The patch of the target this binder covers offers a lot of exposed backbone. There is a strand rich in glutamine, a loop carrying a glutamate, a proline and a glycine, a second strand with small residues, and a helix with a cysteine, a threonine and a tryptophan. The target is a protease from Pseudomonas, possibly just one domain of it. The binder is a nanobody of 124 residues that reaches the patch with its three variable loops, CDR1, CDR2 and CDR3. Every structure and every outcome below was computed; nothing was measured.

Target: MTPHTLHRKAATWLLATLMIFYGAITMASSLRLADPSELVGHWQLQQQSEPGGACALDLLQNAALGDGAECLSTWIGEAAVGWFPEPDGIAITGREGSRIIFFSRQREGLYEARLKGDGLIILQRAD
Starting binder: QVKLEESGGGSVQTGGSLRLTCAASGRTSDILFMGWFRQAPGKEREFVSGINRLTGGAGYADSVKGRFTISRDNAKNTVDLQMNSLKPEDTAIYYCAAGLSGPTIRTESYYDYWGQGTQVTVSS

A model of the two together, with the target as the first chain:
């Protein structure tokens, strides 16, 4: 083996390792986890499918839901009591503290969740 | 305060068409859904159609599905009800209504603002 062949093999391994590492970094950096303070405030919920409804929804600083929690609870069939940010979305939590529905981020201030069945709920910032 | 004004009512023969318009004015930014209800003589007021302001998603009473179409124009703050293939049973006062919050567009109690109503009469 010549010194020239060894250098080419070593460079090939370094480039492959860097590509894997950059790939992992790029995938991790594509996840968006909002700070809770970015999400606190007044929102609106709209159910797209028939017989849809629409409600105000307040996301409170203490991770509780304010006005509109009962409306959302009616749609999902269980009590919605809290929220927290998740990567690329907002989780709604039940009385036991686990996620009961997830709002996927579509763009700044616009989220979507699917009900059981064929219902779609839109969550949009109102303030 | 939100004010609702209906127009487009009138008389038509069976099989005819009418288009109702509801114009909203005042603090319309708080309206999340709008709808049409009707009351025939001697009957309770019933849901006809409703529409979500953001999504445009619409609902209809079973008695009007396929014949009536609701649409909205958020720039004009209007909601229209196109009524085709009209029957004598469609004769009623039609009321526009606007809701600020509610889990369904079908329930009268979730509508906060109401128009004066417009008469629709369908003759045989």
């Amino acid at each position: 083996m010549t010194p020239h062949t060894l250098h080419r093999k070593a460079a090939t391994w370094l480039l492959a390792t860097l590509m894997i590492f950059y790939g992992a970094i790029t995938m991790a950096s594509s996840l968006r986890l909002a700070d809770p303070s970015e999400l606190v405030g007044h929102w609106q919920l709209q159910q797209q499918s028939e017989p849809g409804g629409a409600c105000a929804l307040d996301l409170l600083q203490n991770a509780a839901l304010g006005d509109g929690a009962e409306c959302l609870s009616t749609w999902i069939g269980e009590a919605a009591v809290g929220w927290f940010p998740e990567p690329d979305g907002i989780a709604i939590t039940g009385r036991e503290g686990s996620r009961i529905i997830f709002f996927s981020r579509q763009r700044e201030g616009l989220y979507e969740a699917r009900l059981k069945g064929d219902g779609l709920i839109i969550l949009q910032r109102a303030d | 305060q939100v004010k609702l004004e209906e127009s487009g009512g009138g008389s038509v023969q069976t099989g005819g068409s009418l288009r109702l318009t509801c114009a909203a004015s005042g603090r319309t930014s708080d309206i999340l859904f709008m709808g049409w209800f009707r009351q025939a003589p001697g009957k309770e007021r019933e849901f006809v159609s409703g529409i979500n302001r953001l999504t445009g998603g619409a609902g209809y009473a079973d008695s009007v599905k396929g014949r009536f179409t609701i649409s909205r124009d958020n720039a004009k703050n209007t909601v229209d009800l196109q009524m085709n293939s009209l029957k004598p049973e469609d004769t009623a006062i039609y009321y526009c209504a606007a809701g600020l919050s509610g889990p369904t567009i079908r329930t009268e109690s979730y509508y906060d603002y109401w128009g004066q109503g417009t008469q629709v009469t369908v003759s045989s």

Numbering simply counts along each chain as shown, so it won't match the usual antibody schemes. Each mutant was built on the running best, which at first was the starting binder.

With N52D and L54I, both in CDR2, the binder was predicted to hold on to the target far more loosely than the running best did, so the start stayed in place. In the start, N52's side chain made an H-bond to the backbone of the target's Q47, while L54 packed on Q46 and I122 and its backbone bonded to Q46. The model found no placement for the mutant that it trusted, so there were no new contacts to read. My inference is that D52's negative charge suited this spot poorly, but the edits came as a pair and L54I may share the blame.

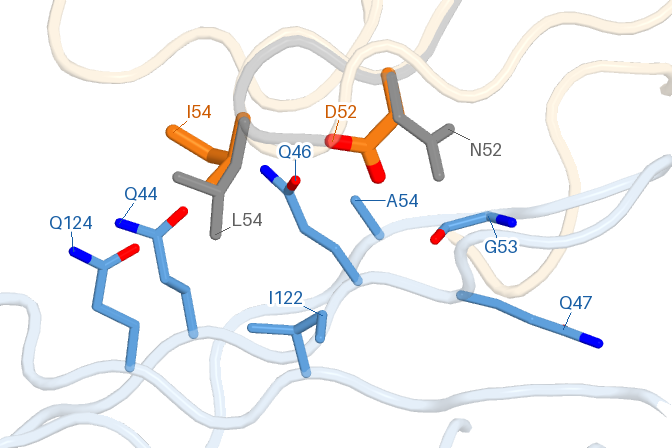
L54I and N52D on the binder, old side chains gray and new ones orange, with target residues including Q46, Q47 and I122 in blue, the variant laid onto the earlier pose. Dashes in these pictures mark polar contacts in a single prediction; the text follows the consensus of the predictions, so the two can differ.

Next came a mutant with F33L in CDR1 and A58F in CDR2; its predicted affinity dropped far below that of the running best, which was kept. F33 had packed on the target's A54, and A58 had only brushed E50. L33 was still hydrophobic but no longer aromatic, while F58 put a large ring where there had been a methyl group. Again the predicted placement was too uncertain to read, so the contacts can't say which edit mattered more.

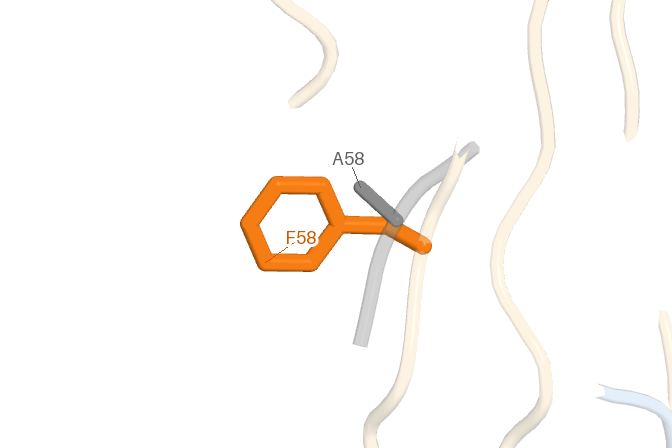
A58F on the binder, laid onto the earlier pose, with no target residue close enough to be drawn.

When T55Q (CDR2) and G102W (CDR3) were introduced, binding to the target was expected to weaken greatly, and the running best was unchanged. T55 had packed on the target's Q48 and bonded through its backbone to Q46. G102 had paired backbone to backbone with A54. Q55 was polar but longer, and W102 added a big aromatic side chain where there had been none. That bulk probably had little room beside A54, though the pairing with T55Q leaves this open.

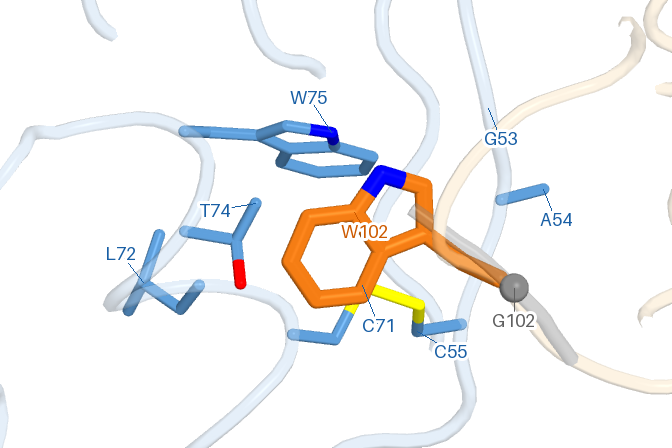
G102W on the binder, laid onto the earlier pose, near target residues A54, C55, C71 and W75.

For F33S in CDR1 with P103R in CDR3, the model said the interface with the target was badly weakened, and the edits were dropped. F33 had packed on the target's A54. P103 had packed on C71 and T74, with its backbone bonded to W75. S33 was small and polar, and R103 was long and charged, so both hydrophobic side chains were given up at once. Losing that greasy surface is a reasonable explanation, but the two losses can't be separated.

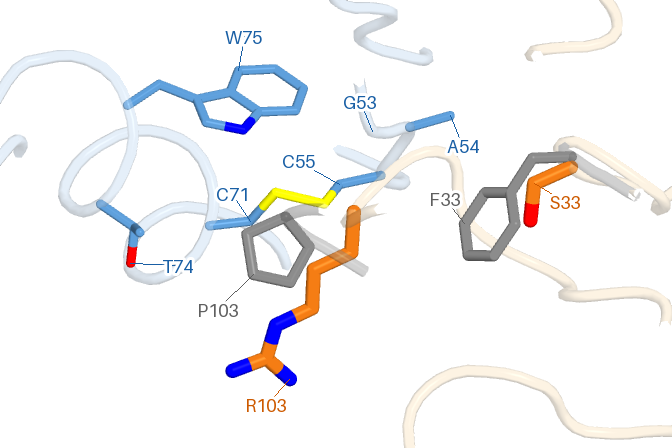
P103R and F33S on the binder, laid onto the earlier pose, near target residues A54, C71, T74 and W75.

Predicted binding of the target after L32Q (CDR1) and T55Q (CDR2) deteriorated severely, so the running best stood. L32 had packed on the target's Q44, A54 and C55, and T55 had the Q48 packing and Q46 backbone bond already described. Q32 was about as large as leucine but polar, which probably cost hydrophobic contact with A54 and C55. T55Q was present as well, so it may have contributed.

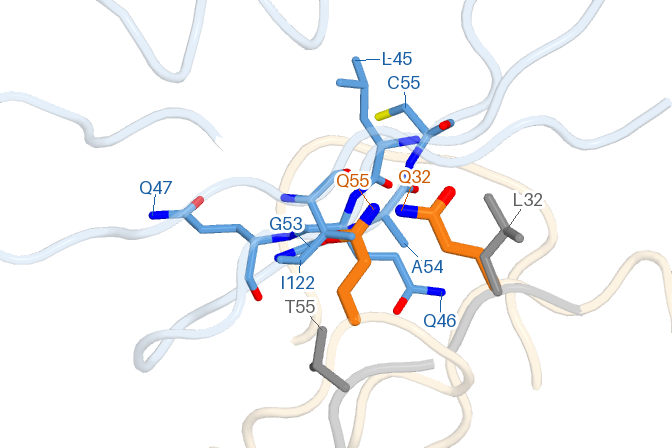
T55Q and L32Q on the binder, laid onto the earlier pose, near target residues Q46, A54, C55 and I122.

The mutant with L32E in CDR1 and S101R in CDR3 was predicted to bind far less strongly than the running best, which was retained. L32 had the same target neighbors as before, and S101's side chain had made an H-bond to the backbone of the target's A56. E32 brought a negative charge to a greasy contact, and R101 put a long, positively charged chain in place of a small hydroxyl. Placing charge there was likely costly, though either edit could have been the main problem.

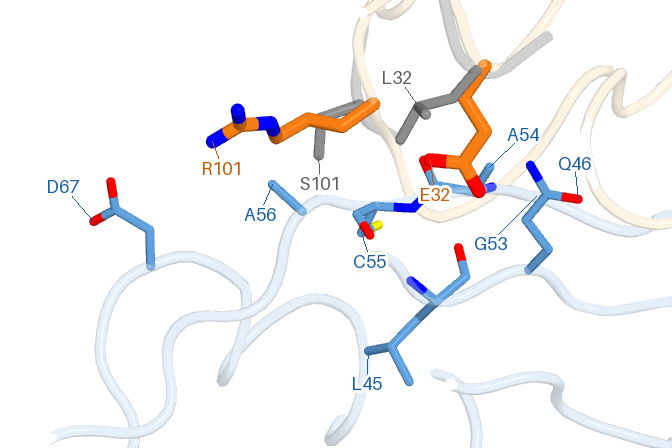
L32E and S101R on the binder, laid onto the earlier pose, near target residues A54, C55, A56 and D67.

After G59I (CDR2) and R106P (CDR3), the binder was predicted to hold the target much more loosely than the running best did, and neither edit was kept. G59 had barely met the target's E50, whereas R106 had formed a salt bridge with E50 and packed on P51. P106 has no charge, so it could not replace that salt bridge, which is the likeliest reason. I59 also added bulk near the same glutamate, and its share is unknown.

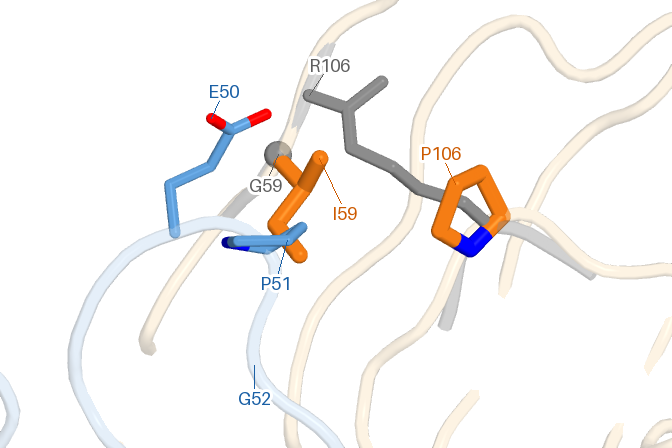
R106P and G59I on the binder, laid onto the earlier pose, near target residues E50, P51 and G52.

The following mutant had F33W (CDR1) and S101Y (CDR3), and its predicted affinity was far lower than that of the running best, so the start was kept. F33 had packed on the target's A54, and S101's side chain had bonded to the backbone of A56. W33 was still aromatic, only larger. Y101 still had a hydroxyl, but on a much bulkier side chain. Excess size is a fair guess, with no way to divide it between the two positions.

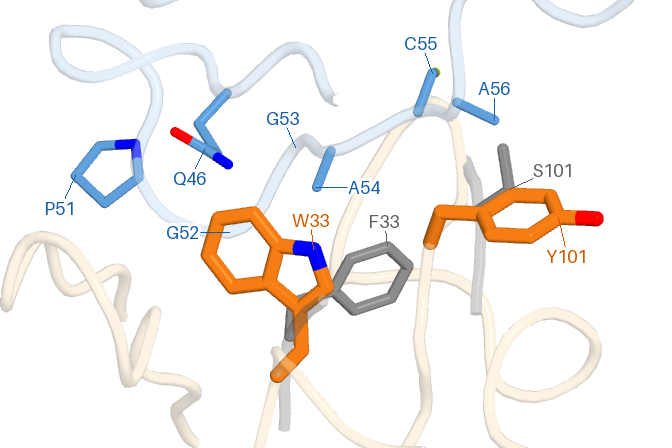
S101Y and F33W on the binder, near target residues Q46, A54, C55 and A56.

With L54Y (CDR2) and I105L (CDR3) introduced, binding to the target was predicted to weaken by a wide margin, leaving the running best as it was. L54 had packed on the target's Q46 and I122. I105 had packed on G52 and paired with it backbone to backbone. Y54 was larger and carried a hydroxyl, while L105 was the same size as isoleucine but branched differently. Perhaps leucine's own size and shape mattered at 54, but this pair can't prove it.

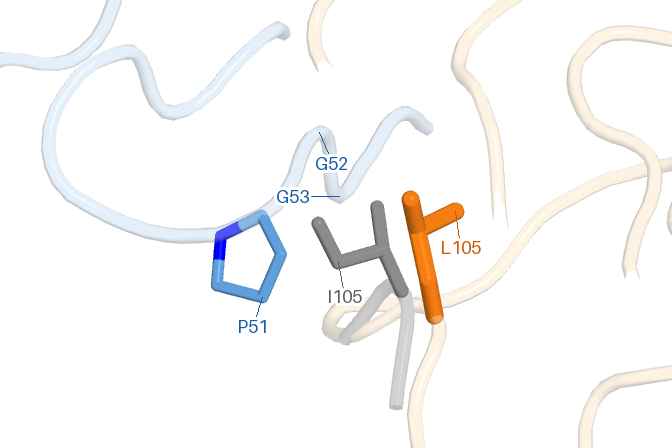
I105L on the binder, near target residues P51, G52 and G53.

For G102T and P103L, neighbors in CDR3, the model said the interface with the target was severely weakened, and the edits went no further. G102 had its backbone pairing with the target's A54, and P103 had packed on C71 and T74 with a backbone bond to W75. L103 was still hydrophobic, so lost greasiness is a poor explanation here. T102 gave glycine a side chain, which may have crowded the A54 pairing, but the loss of proline is just as open a suspect.

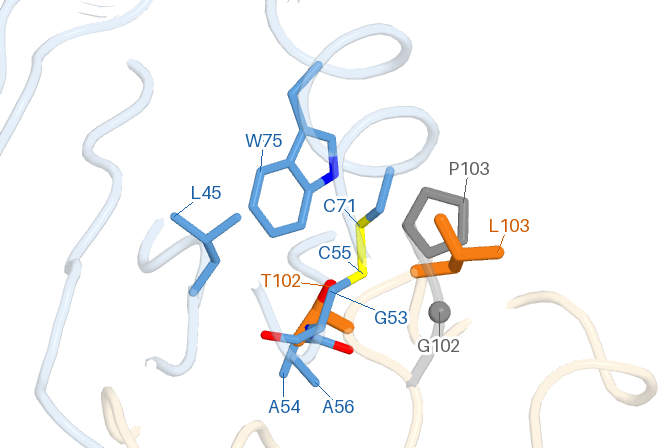
P103L and G102T on the binder, laid onto the earlier pose, near target residues A54, C55, C71 and W75.

Predicted binding of the target after P103F and T104S, again both in CDR3, was drastically worse, so the running best held. P103 had the C71, T74 and W75 contacts, and T104's side chain had bonded to the backbone of the target's P51. S104 was a mild change that kept a hydroxyl. F103 was hydrophobic but much larger than proline, and its size is the more plausible problem, though not one this pair isolates.

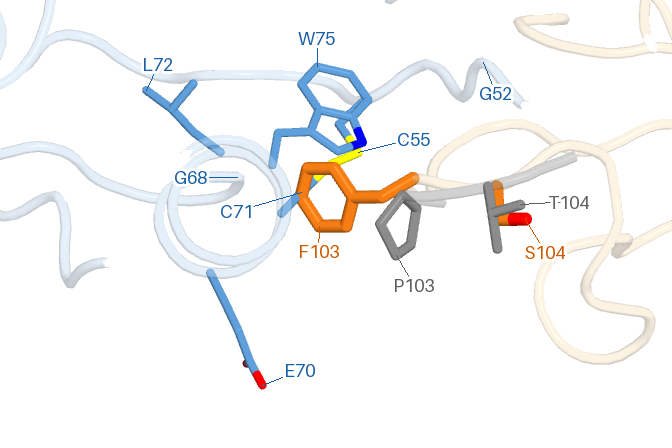
P103F and T104S on the binder, laid onto the earlier pose, near target residues G52, C71, L72 and W75.

The mutant with R53W (CDR2) and S109G (CDR3) was predicted to bind more strongly than the running best, a plain gain, and it became the new running best. R53 had barely reached the target's Q46, and W53 made no lasting contact at all; position 109 had no steady contact before or after. The changes were elsewhere. N52 added a side-chain H-bond to the backbone of G53, and T104 now packed on P51, while L32 lost its packing on Q44 and S101 its bond to A56. These mixed shifts don't explain the gain, and the two edits can't be told apart.

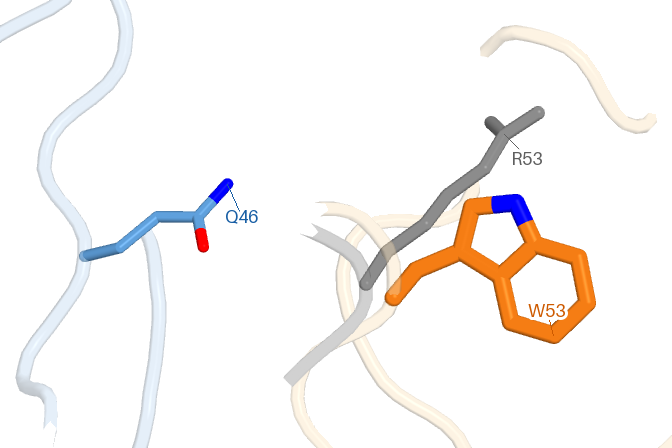
R53W on the binder, near target residue Q46.

After N52L and G57S, both in CDR2, the binder was predicted to hold on to the target more tightly than the running best did, again by a plain margin, and both edits were carried forward. N52 had bonded to the backbone of the target's Q47 and G53; L52 gave that up and packed on Q48 and G53 instead. G57 had hardly met Q48, and S57's side chain now made an H-bond to its backbone. L32 regained Q44, and I105 paired with G52 rather than P51, while T55 lost its packing on Q46 and T104 its bond to P51. The new packing and the new hydroxyl bond both plausibly helped, in unknown proportion.

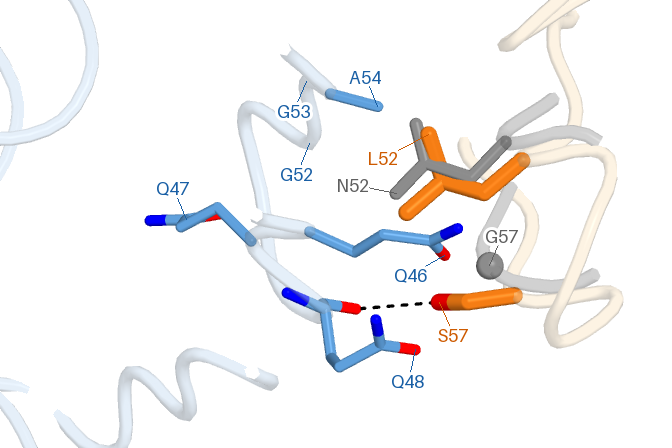
N52L and G57S on the binder, near target residues Q47, Q48, G52 and G53.

The next mutant paired F33W (CDR1) with R106Y (CDR3), and its predicted affinity fell far below that of the running best, which stayed. F33 now only grazed the target's A54, but R106 still had its salt bridge with E50 and its packing on P51. Y106 could have offered P51 a ring, but it had no positive charge for E50. That loss is the likelier cause, with F33W not ruled out.

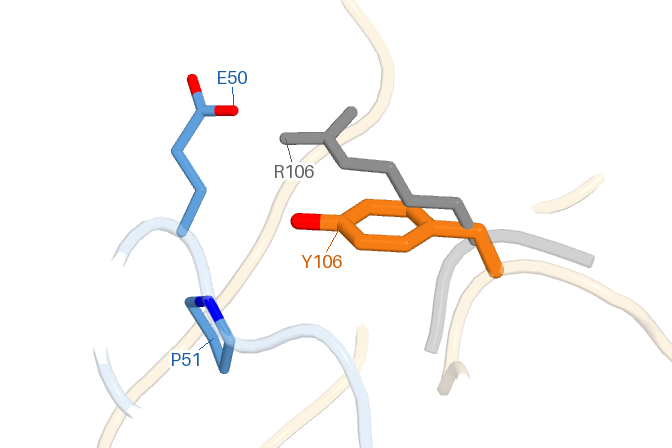
R106Y on the binder, near target residues E50 and P51.

When G102Y and T104Y were introduced into CDR3, binding to the target was expected to weaken heavily, and the running best was untouched. G102 was still paired through its backbone with the target's A54, and T104 was packing on P51. Two large aromatic side chains arrived close together where there had been none and a small one. Crowding is the simple inference, without saying which ring did more.

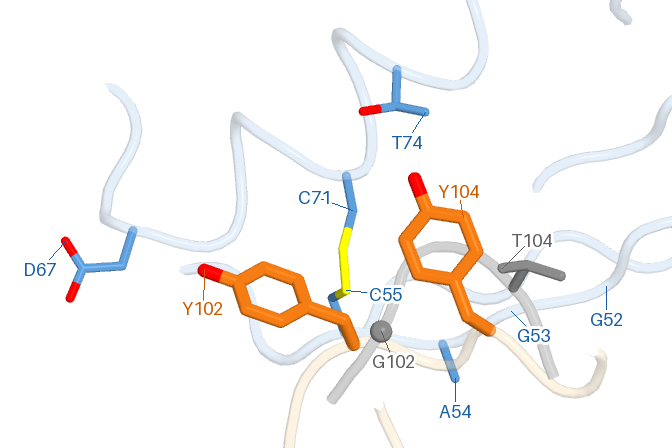
T104Y and G102Y on the binder, laid onto the earlier pose, near target residues G52, A54, C71 and T74.

For S57Y (CDR2) and S101R (CDR3), the model said the interface with the target was greatly weakened, so the running best kept S at both positions. S57's side chain had bonded to the backbone of the target's Q48, and S101 had packed on C55. Y57 kept a hydroxyl but added a ring, and R101 was long and charged. Both replaced a small residue with a much larger one, which probably didn't fit, though the pair hides which mattered.

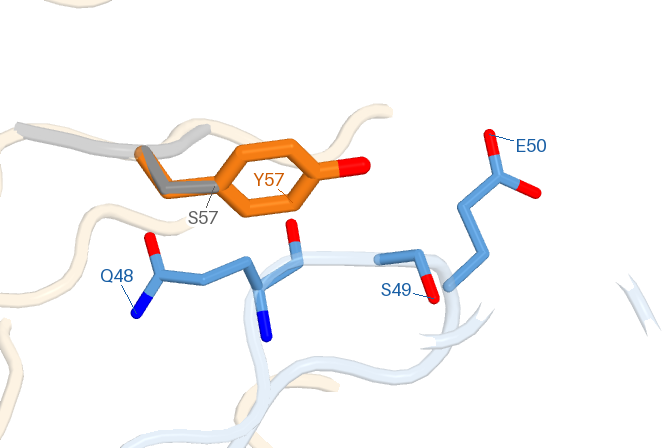
S57Y on the binder, laid onto the earlier pose, near target residues Q48, S49 and E50.

Predicted binding of the target after L54G (CDR2) and T104L (CDR3) was far poorer, and the running best remained. L54 had packed on the target's Q46, and T104 on P51. G54 had no side chain to pack with, while L104 was greasier and somewhat larger than threonine. The missing leucine at 54 is a sensible suspect, but T104L may have added to the damage.

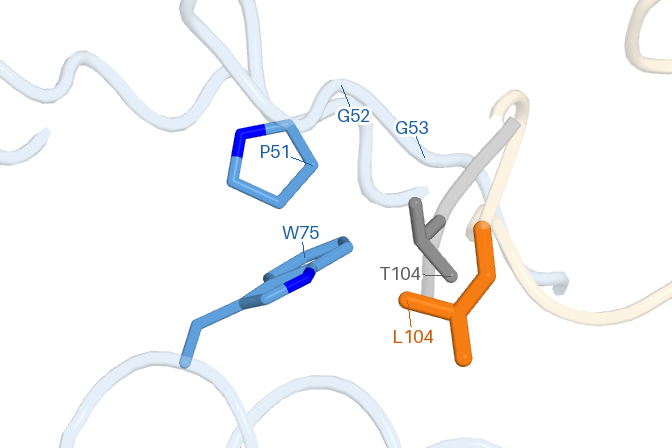
T104L on the binder, laid onto the earlier pose, near target residues P51, G52, G53 and W75.

The best design overall was therefore the start plus R53W, S109G, N52L and G57S, predicted to bind far better than the start, with only moderate confidence in its modelled interface.

Best binder: QVKLEESGGGSVQTGGSLRLTCAASGRTSDILFMGWFRQAPGKEREFVSGILWLTGSAGYADSVKGRFTISRDNAKNTVDLQMNSLKPEDTAIYYCAAGLSGPTIRTEGYYDYWGQGTQVTVSS

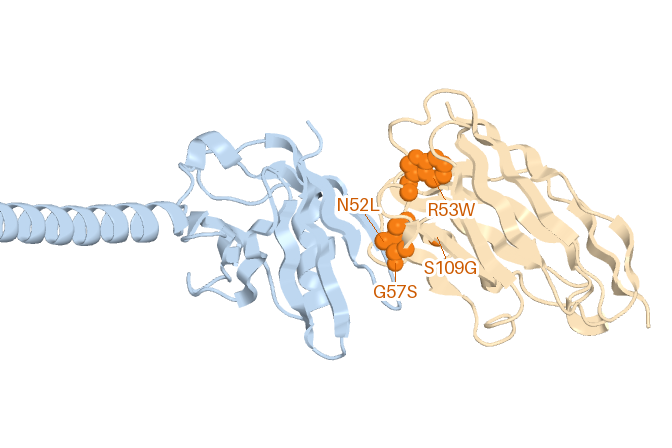
The whole final complex, target pale blue and binder pale orange, with the side chains that differ from the start as orange spheres.

So what does this target want? The predictions favor a CDR3 that stays close to the original. G102 pairs with the target's A54 through its backbone, and W, T and Y there all came with large predicted losses, so I'd leave it without a side chain. P103 sits against C71, T74 and W75, and R, L and F all fared badly there, so being hydrophobic wasn't enough. R106 answers E50 with a positive charge, which neither P nor Y can supply. S101 seems to need a small side chain, and T104 and I105 are best left alone.

In CDR1, the predictions favor a hydrophobic L32 against Q44, A54 and C55, with no polar or charged swap, and an unchanged F33. In CDR2, L54 looks worth keeping, since I, Y and G all came with large predicted losses. T55 fared badly as Q both times. Position 52 favored a hydrophobic leucine over a negative charge, and 57 a small hydroxyl over glycine or a bulky ring. W53 and G109 came with a predicted gain their own contacts don't explain.

Avoid bulk beside the small residues and charge in the greasy spots. Hold all of this loosely, because every edit was tested in a pair and no single one was ever isolated.